# Editing an antibody Fv against toxin YoeB

The target is toxin YoeB: MQPKFSDHAWEDYLYWHETDRKQVKRINALIEDIRRHPFEGIGKPEPLKHQLSGFWSRRIDDRHRLVYAVDGDDILIAQCRDHY

The starting Fv, numbered sequentially along each chain: VH: QVQLVESGGGVVRPGRSLRLSCAASGFTFSDYRMNWVRQAPGKGLEWVAYISARYRLTYYRDSVKGRFTISRDDSKNTLYLQMNSLRTEDTAVYYCARRDIGSFTNGKWKGPKDVWGLGTTVTVSS VL: DIVMTQSPLSLSVTPGEPASISCRSSQSLLLSFDLNFLDWYLQKPGHSPQLLIYLASNRASGVPDRFSGSGSGTEYTLKISRVEAEDVGVYYCMQMYDSTITFGQGTKLEIK

In silico complex, binder last:
Amino acid sequence: MQPKFSDHAWEDYLYWHETDRKQVKRINALIEDIRRHPFEGIGKPEPLKHQLSGFWSRRIDDRHRLVYAVDGDDILIAQCRDHY
Amino acid sequence: QVQLVESGGGVVRPGRSLRLSCAASGFTFSDYRMNWVRQAPGKGLEWVAYISARYRLTYYRDSVKGRFTISRDDSKNTLYLQMNSLRTEDTAVYYCARRDIGSFTNGKWKGPKDVWGLGTTVTVSS
Amino acid sequence: DIVMTQSPLSLSVTPGEPASISCRSSQSLLLSFDLNFLDWYLQKPGHSPQLLIYLASNRASGVPDRFSGSGSGTEYTLKISRVEAEDVGVYYCMQMYDSTITFGQGTKLEIK
Repeated sequence: MQPKFSDHAWEDYLYWHETDRKQVKRINALIEDIRRHPFEGIGKPEPLKHQLSGFWSRRIDDRHRLVYAVDGDDILIAQCRDHY
Repeated sequence: QVQLVESGGGVVRPGRSLRLSCAASGFTFSDYRMNWVRQAPGKGLEWVAYISARYRLTYYRDSVKGRFTISRDDSKNTLYLQMNSLRTEDTAVYYCARRDIGSFTNGKWKGPKDVWGLGTTVTVSS
Repeated sequence: DIVMTQSPLSLSVTPGEPASISCRSSQSLLLSFDLNFLDWYLQKPGHSPQLLIYLASNRASGVPDRFSGSGSGTEYTLKISRVEAEDVGVYYCMQMYDSTITFGQGTKLEIK
């Protein structure tokens, strides 16, 4: 599975690269875990509803979420900062 | 139609300043990171500077750091490059460029589409 | 800055024949999860550059399937399976690995 970042998600990822490398490591670990088992594992995976139906979240920390979907062989990353 | 138009180029002496502008139209400018890329006569492409969309993070190639300042005014859909202490090696065509990463619509990913202006010429001589 | 080195710097190709351009980076462009931040651009004579390949191997919208990218880490290749007259121009690899961006020197492709 290959991660594909939206422009929003990539901006979040670069933000963490410049401000908190621990968050980058956490996000990378979550993405690796999604590649192995997309809908279970670390970060308390849960499906999202309403406007975000088809997306899932995993916890980066108490405030921040990784929001993603799986489309064939791709992991679609919608955001990785703040709460949805 | 998505468009980028550069202006502000000219002929100047070393040590002087110029300010380049890039007018954007046809898209929501505030959503996109923006770049300046230059090309000296008969030479290859050289990235100059980058400004992020939401976080106002700025990045510069080493040879311009401290002399050039990239900025944006989202209310005017305009990207800027303030070039101070110009040198002869800064002589080039300067392009404004938008390089998307990707977007989603209903969980479907859409790959990047790049947009370039036609460039504005800066000549630093004598 | 990450240095990008292209080879060859010039090549002359008979129409219908394949072409191959190499790009080497001074450090790995590979992020975790097999993501390589390496793009390929074409600048046709008299035109602004245009994106061909992103993330090492993905074709940009509207790019013919005769163009393909491959590689990982520090070594990358752009291939054209059958060169056509409209493929003339200068090809650049570009890295976006860190916050900085660097281009290779360019490879001029000509038709003989």

All structures and binding effects described here are model predictions, and none is an experimental measurement.

## 1. Light-chain p.Phe33Ile

If light-chain p.Phe33Ile were made in CDR-L1, would binding suffer? No, it is predicted to improve over the starting design.

Phenylalanine lies against target Pro3, Phe5, Asn28, Ile31, Glu32 and Arg35. Isoleucine keeps Phe5, Asn28 and Ile31, along with the backbone hydrogen bond to Arg35, while heavy-chain Tyr59 gains a hydrogen bond to target Glu18. A compact, branched side chain may fit better where strand meets helix, even though it touches less. This variant becomes the reference, the running best on which edits are made.

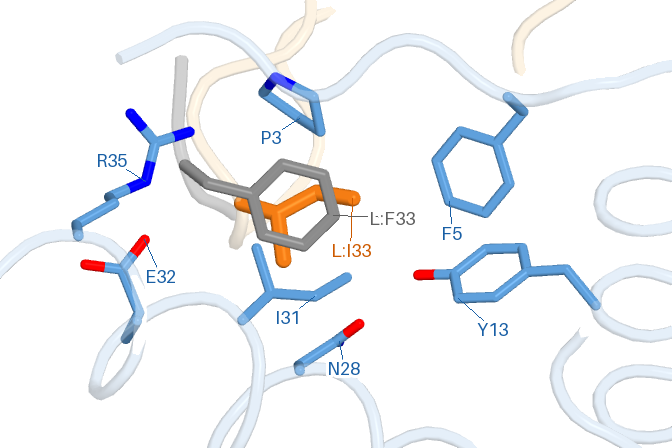
Light-chain p.Phe33Ile, with the old side chain gray, the new one orange, and target residues including Phe5, Asn28, Ile31 and Arg35 blue. Only one of the repeated predictions is pictured each time, with dashes for its possible hydrogen bonds; the text follows the consensus of the predictions, so the two can differ.

## 2. Heavy-chain p.Ala53Lys

Is binding impaired by heavy-chain p.Ala53Lys in CDR-H2? Yes, the prediction is far worse, and the reference stands.

Alanine hydrogen-bonds through its backbone to target Glu11. Lysine might seem a natural partner for that acid, but the variant cannot be placed reliably, so its contacts are unknown. Crowding by the long side chain is only a possibility.

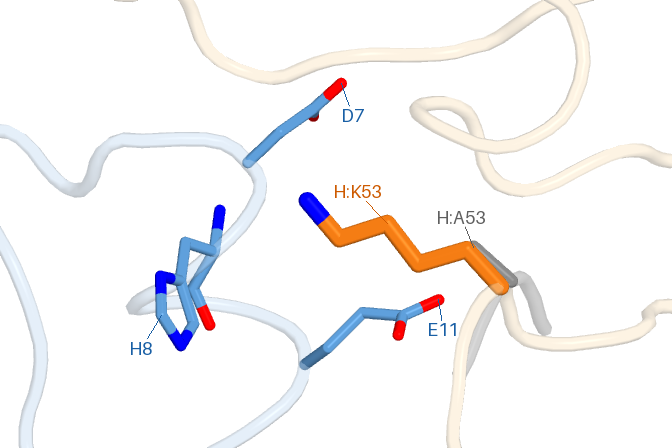
Heavy-chain p.Ala53Lys with target Asp7, His8 and Glu11.

## 3. Heavy-chain p.Ile101Val

What verdict would you give heavy-chain p.Ile101Val in CDR-H3? Neutral; predicted binding is about flat, so isoleucine stays.

Isoleucine rests against target Phe5, Ser6, Asp7 and Trp10. The shorter valine retains the aromatic partners, Phe5 and Trp10, and the backbone hydrogen bond to Asp7. The packing it gives up apparently contributes little.

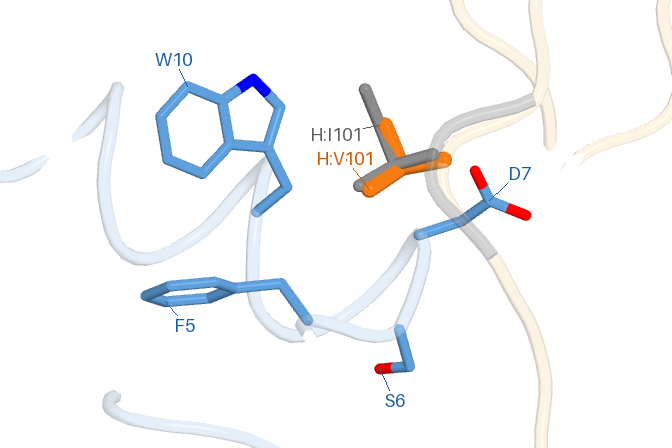
Heavy-chain p.Ile101Val with target Phe5, Ser6, Asp7 and Trp10.

## 4. Light-chain p.Phe37Tyr

If you can afford only variants that improve binding, does light-chain p.Phe37Tyr in CDR-L1 qualify? It does; predicted binding goes up, and this becomes the reference.

Both rings sit against target Trp10. Tyrosine preserves the aromatic surface and adds a hydroxyl, but no new hydrogen bond to the target appears. The contacts do not explain the gain.

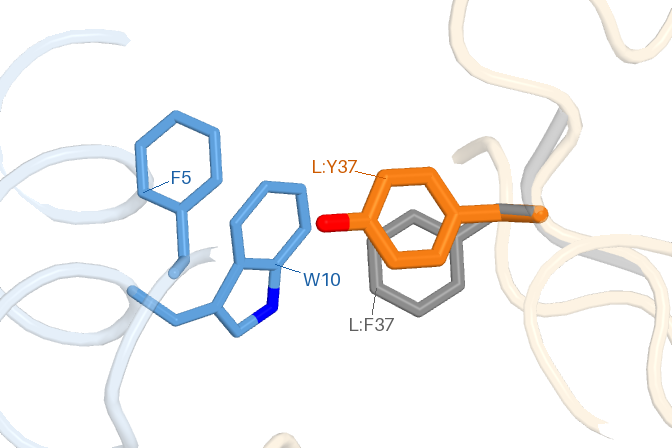
Light-chain p.Phe37Tyr with target Phe5 and Trp10.

## 5. Heavy-chain p.Tyr59Ser

Would binding suffer with heavy-chain p.Tyr59Ser in CDR-H2? No, it is expected to hold steady. The reference keeps tyrosine.

Tyrosine touches and hydrogen-bonds to target Glu18, whereas serine makes no lasting contact. Heavy-chain Gly102 gains a backbone hydrogen bond to target Asp7. Either that compensates, or the Glu18 contact is worth little, as is common when water competes for a polar group.

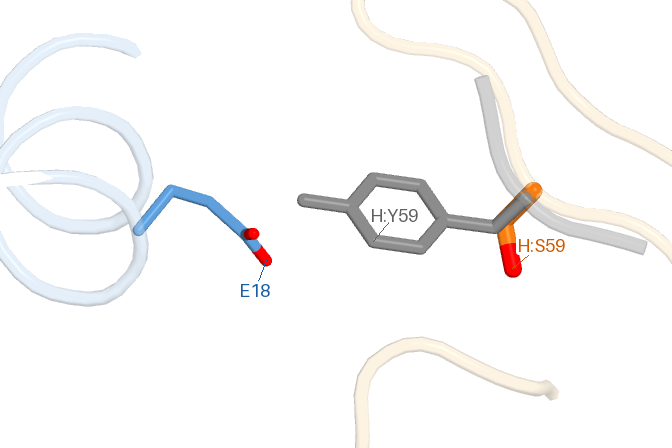
Heavy-chain p.Tyr59Ser with target Glu18.

## 6. Light-chain p.Ile33Phe

Is binding impaired by light-chain p.Ile33Phe, which restores the original CDR-L1 residue? Yes, it is predicted to weaken, so isoleucine stays.

Phenylalanine leans on target Arg35 but loses isoleucine's backbone hydrogen bond to it, as well as the contact with target Phe5. Among other changes, neighbouring light-chain Ser32 loses its hydrogen bond to target Asn28. The preference for isoleucine thus holds with light-chain Tyr37 present, again suggesting that the ring fits less comfortably.

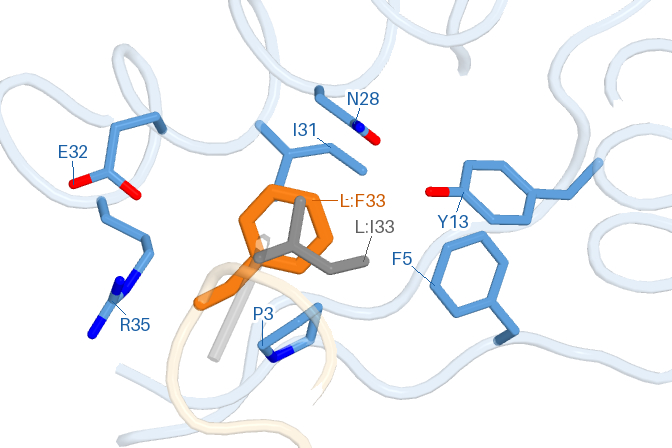
Light-chain p.Ile33Phe with target Pro3, Phe5, Asn28, Ile31 and Arg35.

## 7. Heavy-chain p.Gly102Asn

How would you judge heavy-chain p.Gly102Asn in CDR-H3? Very unfavourable; computed binding falls sharply, and the edit is dropped.

Glycine forms a backbone-to-backbone hydrogen bond with target Asp7. Asparagine only grazes the target from Lys4 to Asp7, and adjacent heavy-chain Ile101 loses its hydrogen bond to Asp7 and its contact with target Trp10. This close approach probably depends on glycine's small size or the backbone angles it allows.

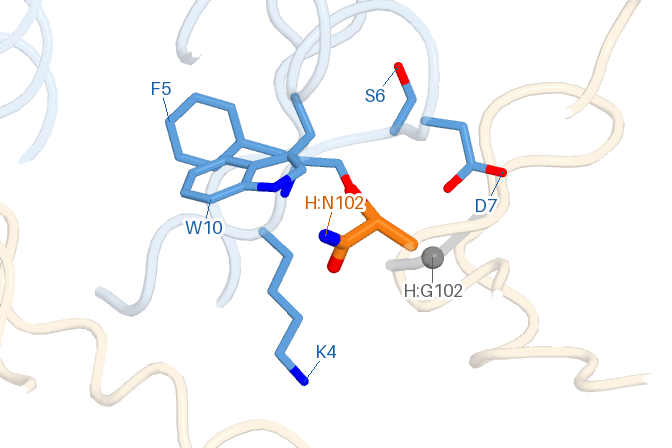
Heavy-chain p.Gly102Asn with target Lys4, Phe5, Ser6, Asp7 and Trp10.

## 8. Heavy-chain p.Ala53Ser

With a budget only for improvements, does heavy-chain p.Ala53Ser in CDR-H2 qualify? It doesn't; predicted binding is essentially flat, and alanine stays.

Serine keeps the backbone hydrogen bond to target Glu11 and also bonds to it through its hydroxyl. The new bond may merely repay the cost of shedding water. Beside the lysine result, this suggests a position suited to small residues.

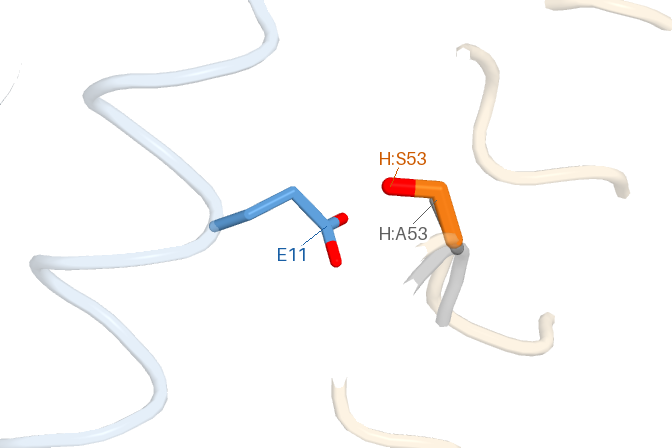
Heavy-chain p.Ala53Ser with target Glu11.

## 9. Heavy-chain p.Tyr55Gln

If heavy-chain p.Tyr55Gln were made in CDR-H2, would binding suffer? Yes, it is predicted to, and the reference is unchanged.

Tyrosine spreads across target Glu11, Asp12, Tyr15 and Arg81 and hydrogen-bonds to Asp12. Glutamine still touches Glu11 and forms a hydrogen bond to Arg81, but gives up the rest. A flexible amide seems a poor substitute for a broad ring with a polar tip.

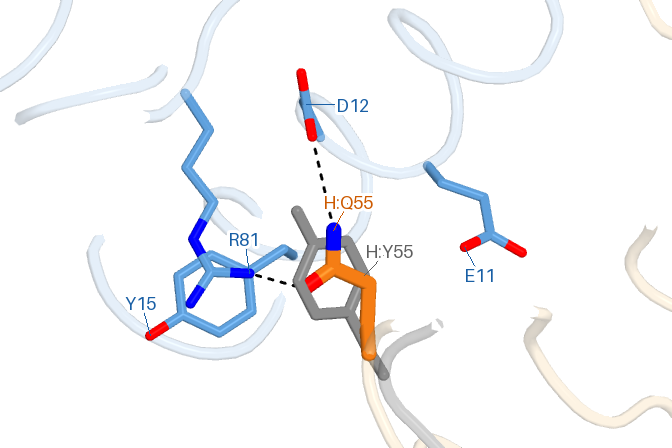
Heavy-chain p.Tyr55Gln with target Glu11, Asp12, Tyr15 and Arg81.

## 10. Heavy-chain p.Trp109Asp

Is binding impaired by heavy-chain p.Trp109Asp in CDR-H3? Yes, modelled binding is weaker, so tryptophan stays.

Tryptophan covers target strand residues Lys4, Phe5 and Leu76, and its backbone hydrogen-bonds to target Asp71. Aspartate keeps that bond and the Leu76 contact and makes a salt bridge with Lys4, but leaves Phe5 and sits near target Asp74. Lost nonpolar surface and repulsion between the acids plausibly outweigh the salt bridge.

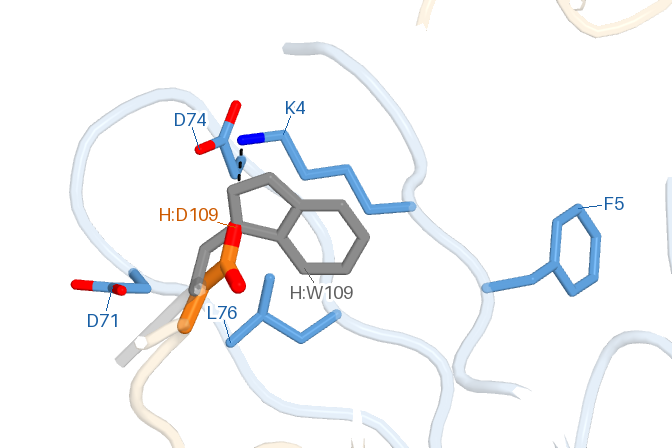
Heavy-chain p.Trp109Asp with target Lys4, Phe5, Asp71, Asp74 and Leu76.

## 11. Heavy-chain p.Trp109Met

What verdict would you give heavy-chain p.Trp109Met at the same position? Unfavourable; predicted binding goes down, and the edit is set aside.

Methionine reaches target Lys4, Ser6 and Leu76, but lacks tryptophan's contact with Phe5 and backbone bond to Asp71. Since an uncharged replacement also falls short, the large, flat ring itself probably matters.

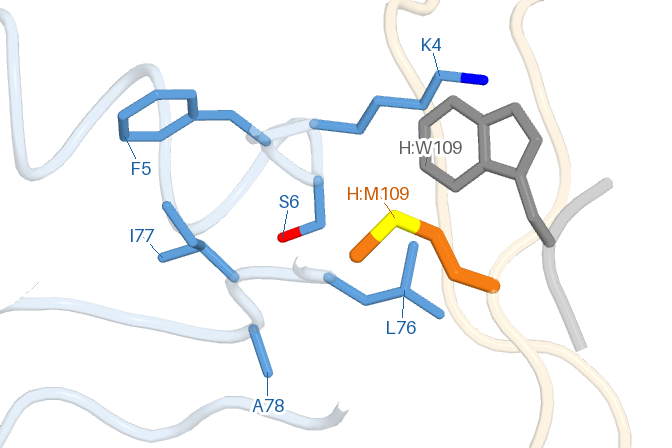
Heavy-chain p.Trp109Met, with the old binder overlaid on the new pose, beside target Lys4, Phe5, Ser6 and Leu76.

## 12. Heavy-chain p.Lys108Ser

If only improved binders are worth making, does heavy-chain p.Lys108Ser in CDR-H3 qualify? It doesn't; computed binding goes down, and lysine stays.

Lysine forms a salt bridge with target Asp71, while serine finds no consistent partner on the target. The likely cause is that serine has neither the reach nor the positive charge to engage this acid.

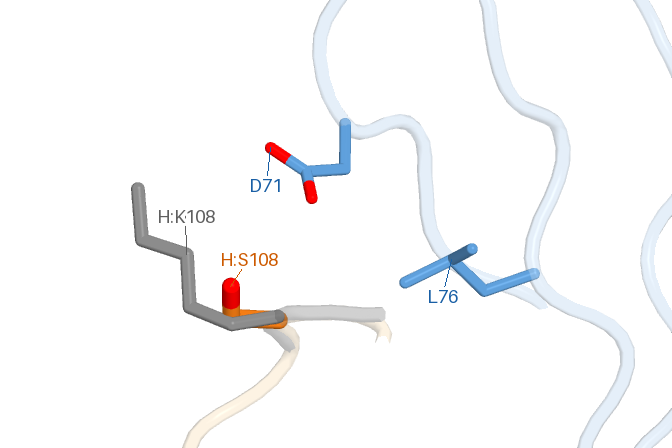
Heavy-chain p.Lys108Ser with target Asp71 and Leu76.

## 13. Light-chain p.Asp98Leu

Would binding suffer with light-chain p.Asp98Leu in CDR-L3? No, it is predicted to improve greatly, and this variant becomes the reference.

Aspartate has no stable contact with the target, whereas leucine settles against target Leu14 and His17 on a helix. Light-chain Ile33 also picks up target Tyr13, and heavy-chain Gly102 adds a backbone hydrogen bond to target Asp7. The gain probably comes from replacing an idle charge with a side chain that buries nonpolar surface.

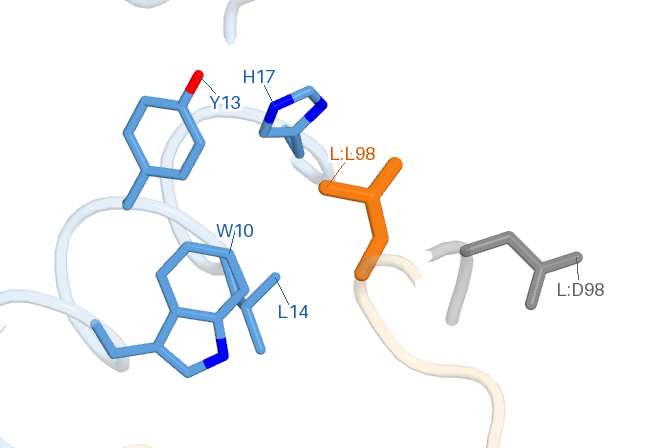
Light-chain p.Asp98Leu with target Trp10, Tyr13, Leu14 and His17.

## 14. Heavy-chain p.Ile101Leu

Is binding impaired by heavy-chain p.Ile101Leu in CDR-H3? No, it is predicted to be preserved. Without a gain, isoleucine stays.

Leucine keeps the backbone bond to target Asp7, but its packing narrows to target Trp10, and nearby heavy-chain Phe104 and Trp109 shift their contacts. Isoleucine, valine and leucine all share the Asp7 bond and the Trp10 contact, which may be what counts here.

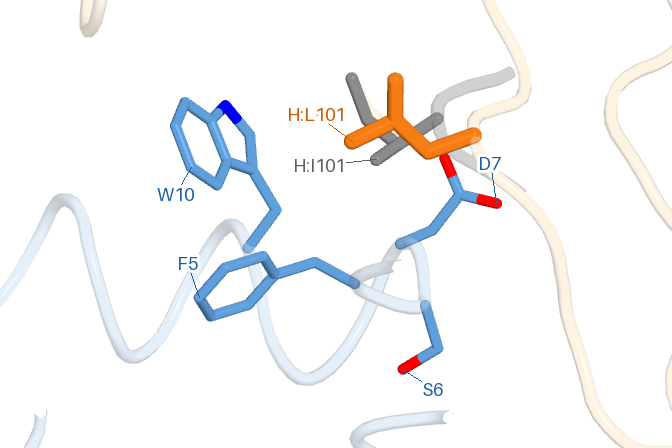
Heavy-chain p.Ile101Leu with target Phe5, Ser6, Asp7 and Trp10.

## 15. Heavy-chain p.Arg33Tyr

How would you judge heavy-chain p.Arg33Tyr in CDR-H1? Neutral; modelled binding hardly moves, and the reference keeps arginine.

Arginine only brushes target Trp10, Glu11 and Leu14. Tyrosine lies against Glu11 and hydrogen-bonds to its backbone, and heavy-chain Ser52 and Tyr55 gain bonds to the same residue. However, heavy-chain Tyr32 leaves target Asp7, and heavy-chain Arg54 loses its bond to the backbone of target His8. Gains and losses appear to cancel.

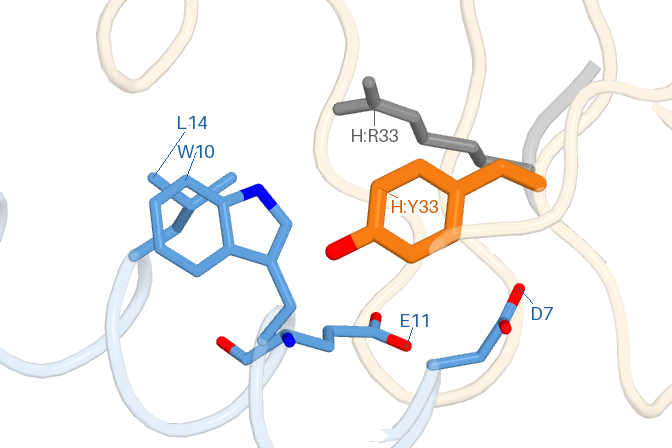
Heavy-chain p.Arg33Tyr with target Asp7, Trp10, Glu11 and Leu14.

## 16. Light-chain p.Asp34Glu

If your budget covers only gains in binding, does light-chain p.Asp34Glu in CDR-L1 qualify? It doesn't; the prediction is about level, and aspartate stays.

In the reference, aspartate scarcely reaches target Arg35. The longer glutamate lies along it and forms a salt bridge, but also approaches target Glu32. That repulsion, with contacts lost at heavy-chain Tyr32 and Arg54, may offset the attraction.

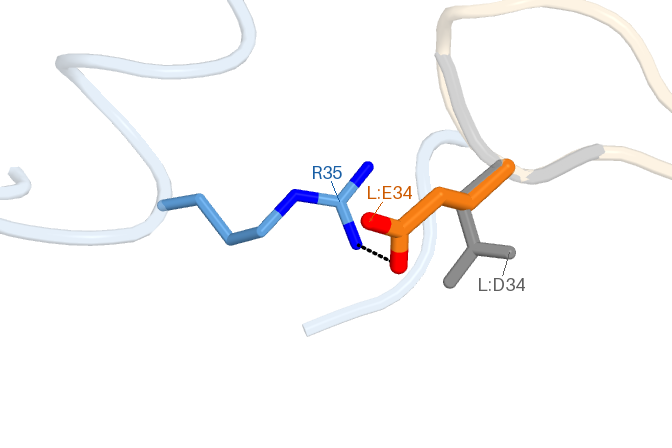
Light-chain p.Asp34Glu with target Arg35.

## 17. Heavy-chain p.Gly102Phe

If heavy-chain p.Gly102Phe were made in CDR-H3, would binding suffer? Yes, the predicted loss is large, and glycine stays.

The ring meets target Lys4 and Phe5, but glycine's hydrogen bonds to target Asp7 disappear, and heavy-chain Ile101 no longer rests against target Phe5, Ser6 or Asp7. Polar and aromatic replacements both disrupt this region, suggesting that the loop has little room for a side chain here.

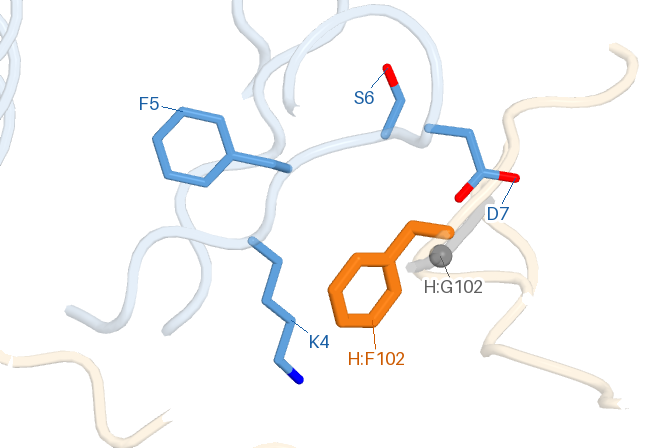
Heavy-chain p.Gly102Phe with target Lys4, Phe5, Ser6 and Asp7.

## The final design

The best design is variant 13, which carries light-chain p.Phe33Ile, p.Phe37Tyr and p.Asp98Leu. It is predicted to bind far better than the starting Fv, and its interface is modelled with confidence.

Its sequence is: VH: QVQLVESGGGVVRPGRSLRLSCAASGFTFSDYRMNWVRQAPGKGLEWVAYISARYRLTYYRDSVKGRFTISRDDSKNTLYLQMNSLRTEDTAVYYCARRDIGSFTNGKWKGPKDVWGLGTTVTVSS VL: DIVMTQSPLSLSVTPGEPASISCRSSQSLLLSIDLNYLDWYLQKPGHSPQLLIYLASNRASGVPDRFSGSGSGTEYTLKISRVEAEDVGVYYCMQMYLSTITFGQGTKLEIK

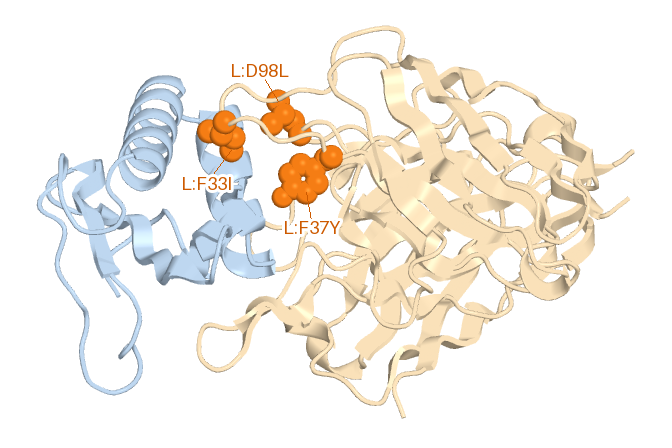
The final complex, with the target pale blue, the binder pale orange, and side chains that differ from the start as orange spheres.

## What YoeB wants from a binder

In CDR-H3, the predictions favour a close backbone approach to target Asp7, with glycine at heavy-chain 102 and an aliphatic residue at heavy-chain 101 against target Trp10. They favour large aromatics at heavy-chain Trp109, over target Lys4, Phe5 and Leu76, and at heavy-chain Tyr55, across target Glu11, Asp12, Tyr15 and Arg81. Heavy-chain 53 does best when small. Lysine is preferred to serine at heavy-chain 108, although its salt bridge is not evident in the final model. Heavy-chain Arg54 and Phe104 also contact the target broadly, but no variant tests them.

The predicted gains all come from light-chain positions: isoleucine at 33 against target Phe5 and Ile31, tyrosine at 37 against target Trp10, and above all hydrophobic leucine at 98 against target Leu14 and His17.

The predictions argue against adding bulk at heavy-chain 53 or 102 and against giving up the rings at heavy-chain 55 and 109. Extra hydrogen bonds to target Glu11 bring no clear predicted benefit, and neither do new salt bridges that place an acid beside target Glu32 or Asp74.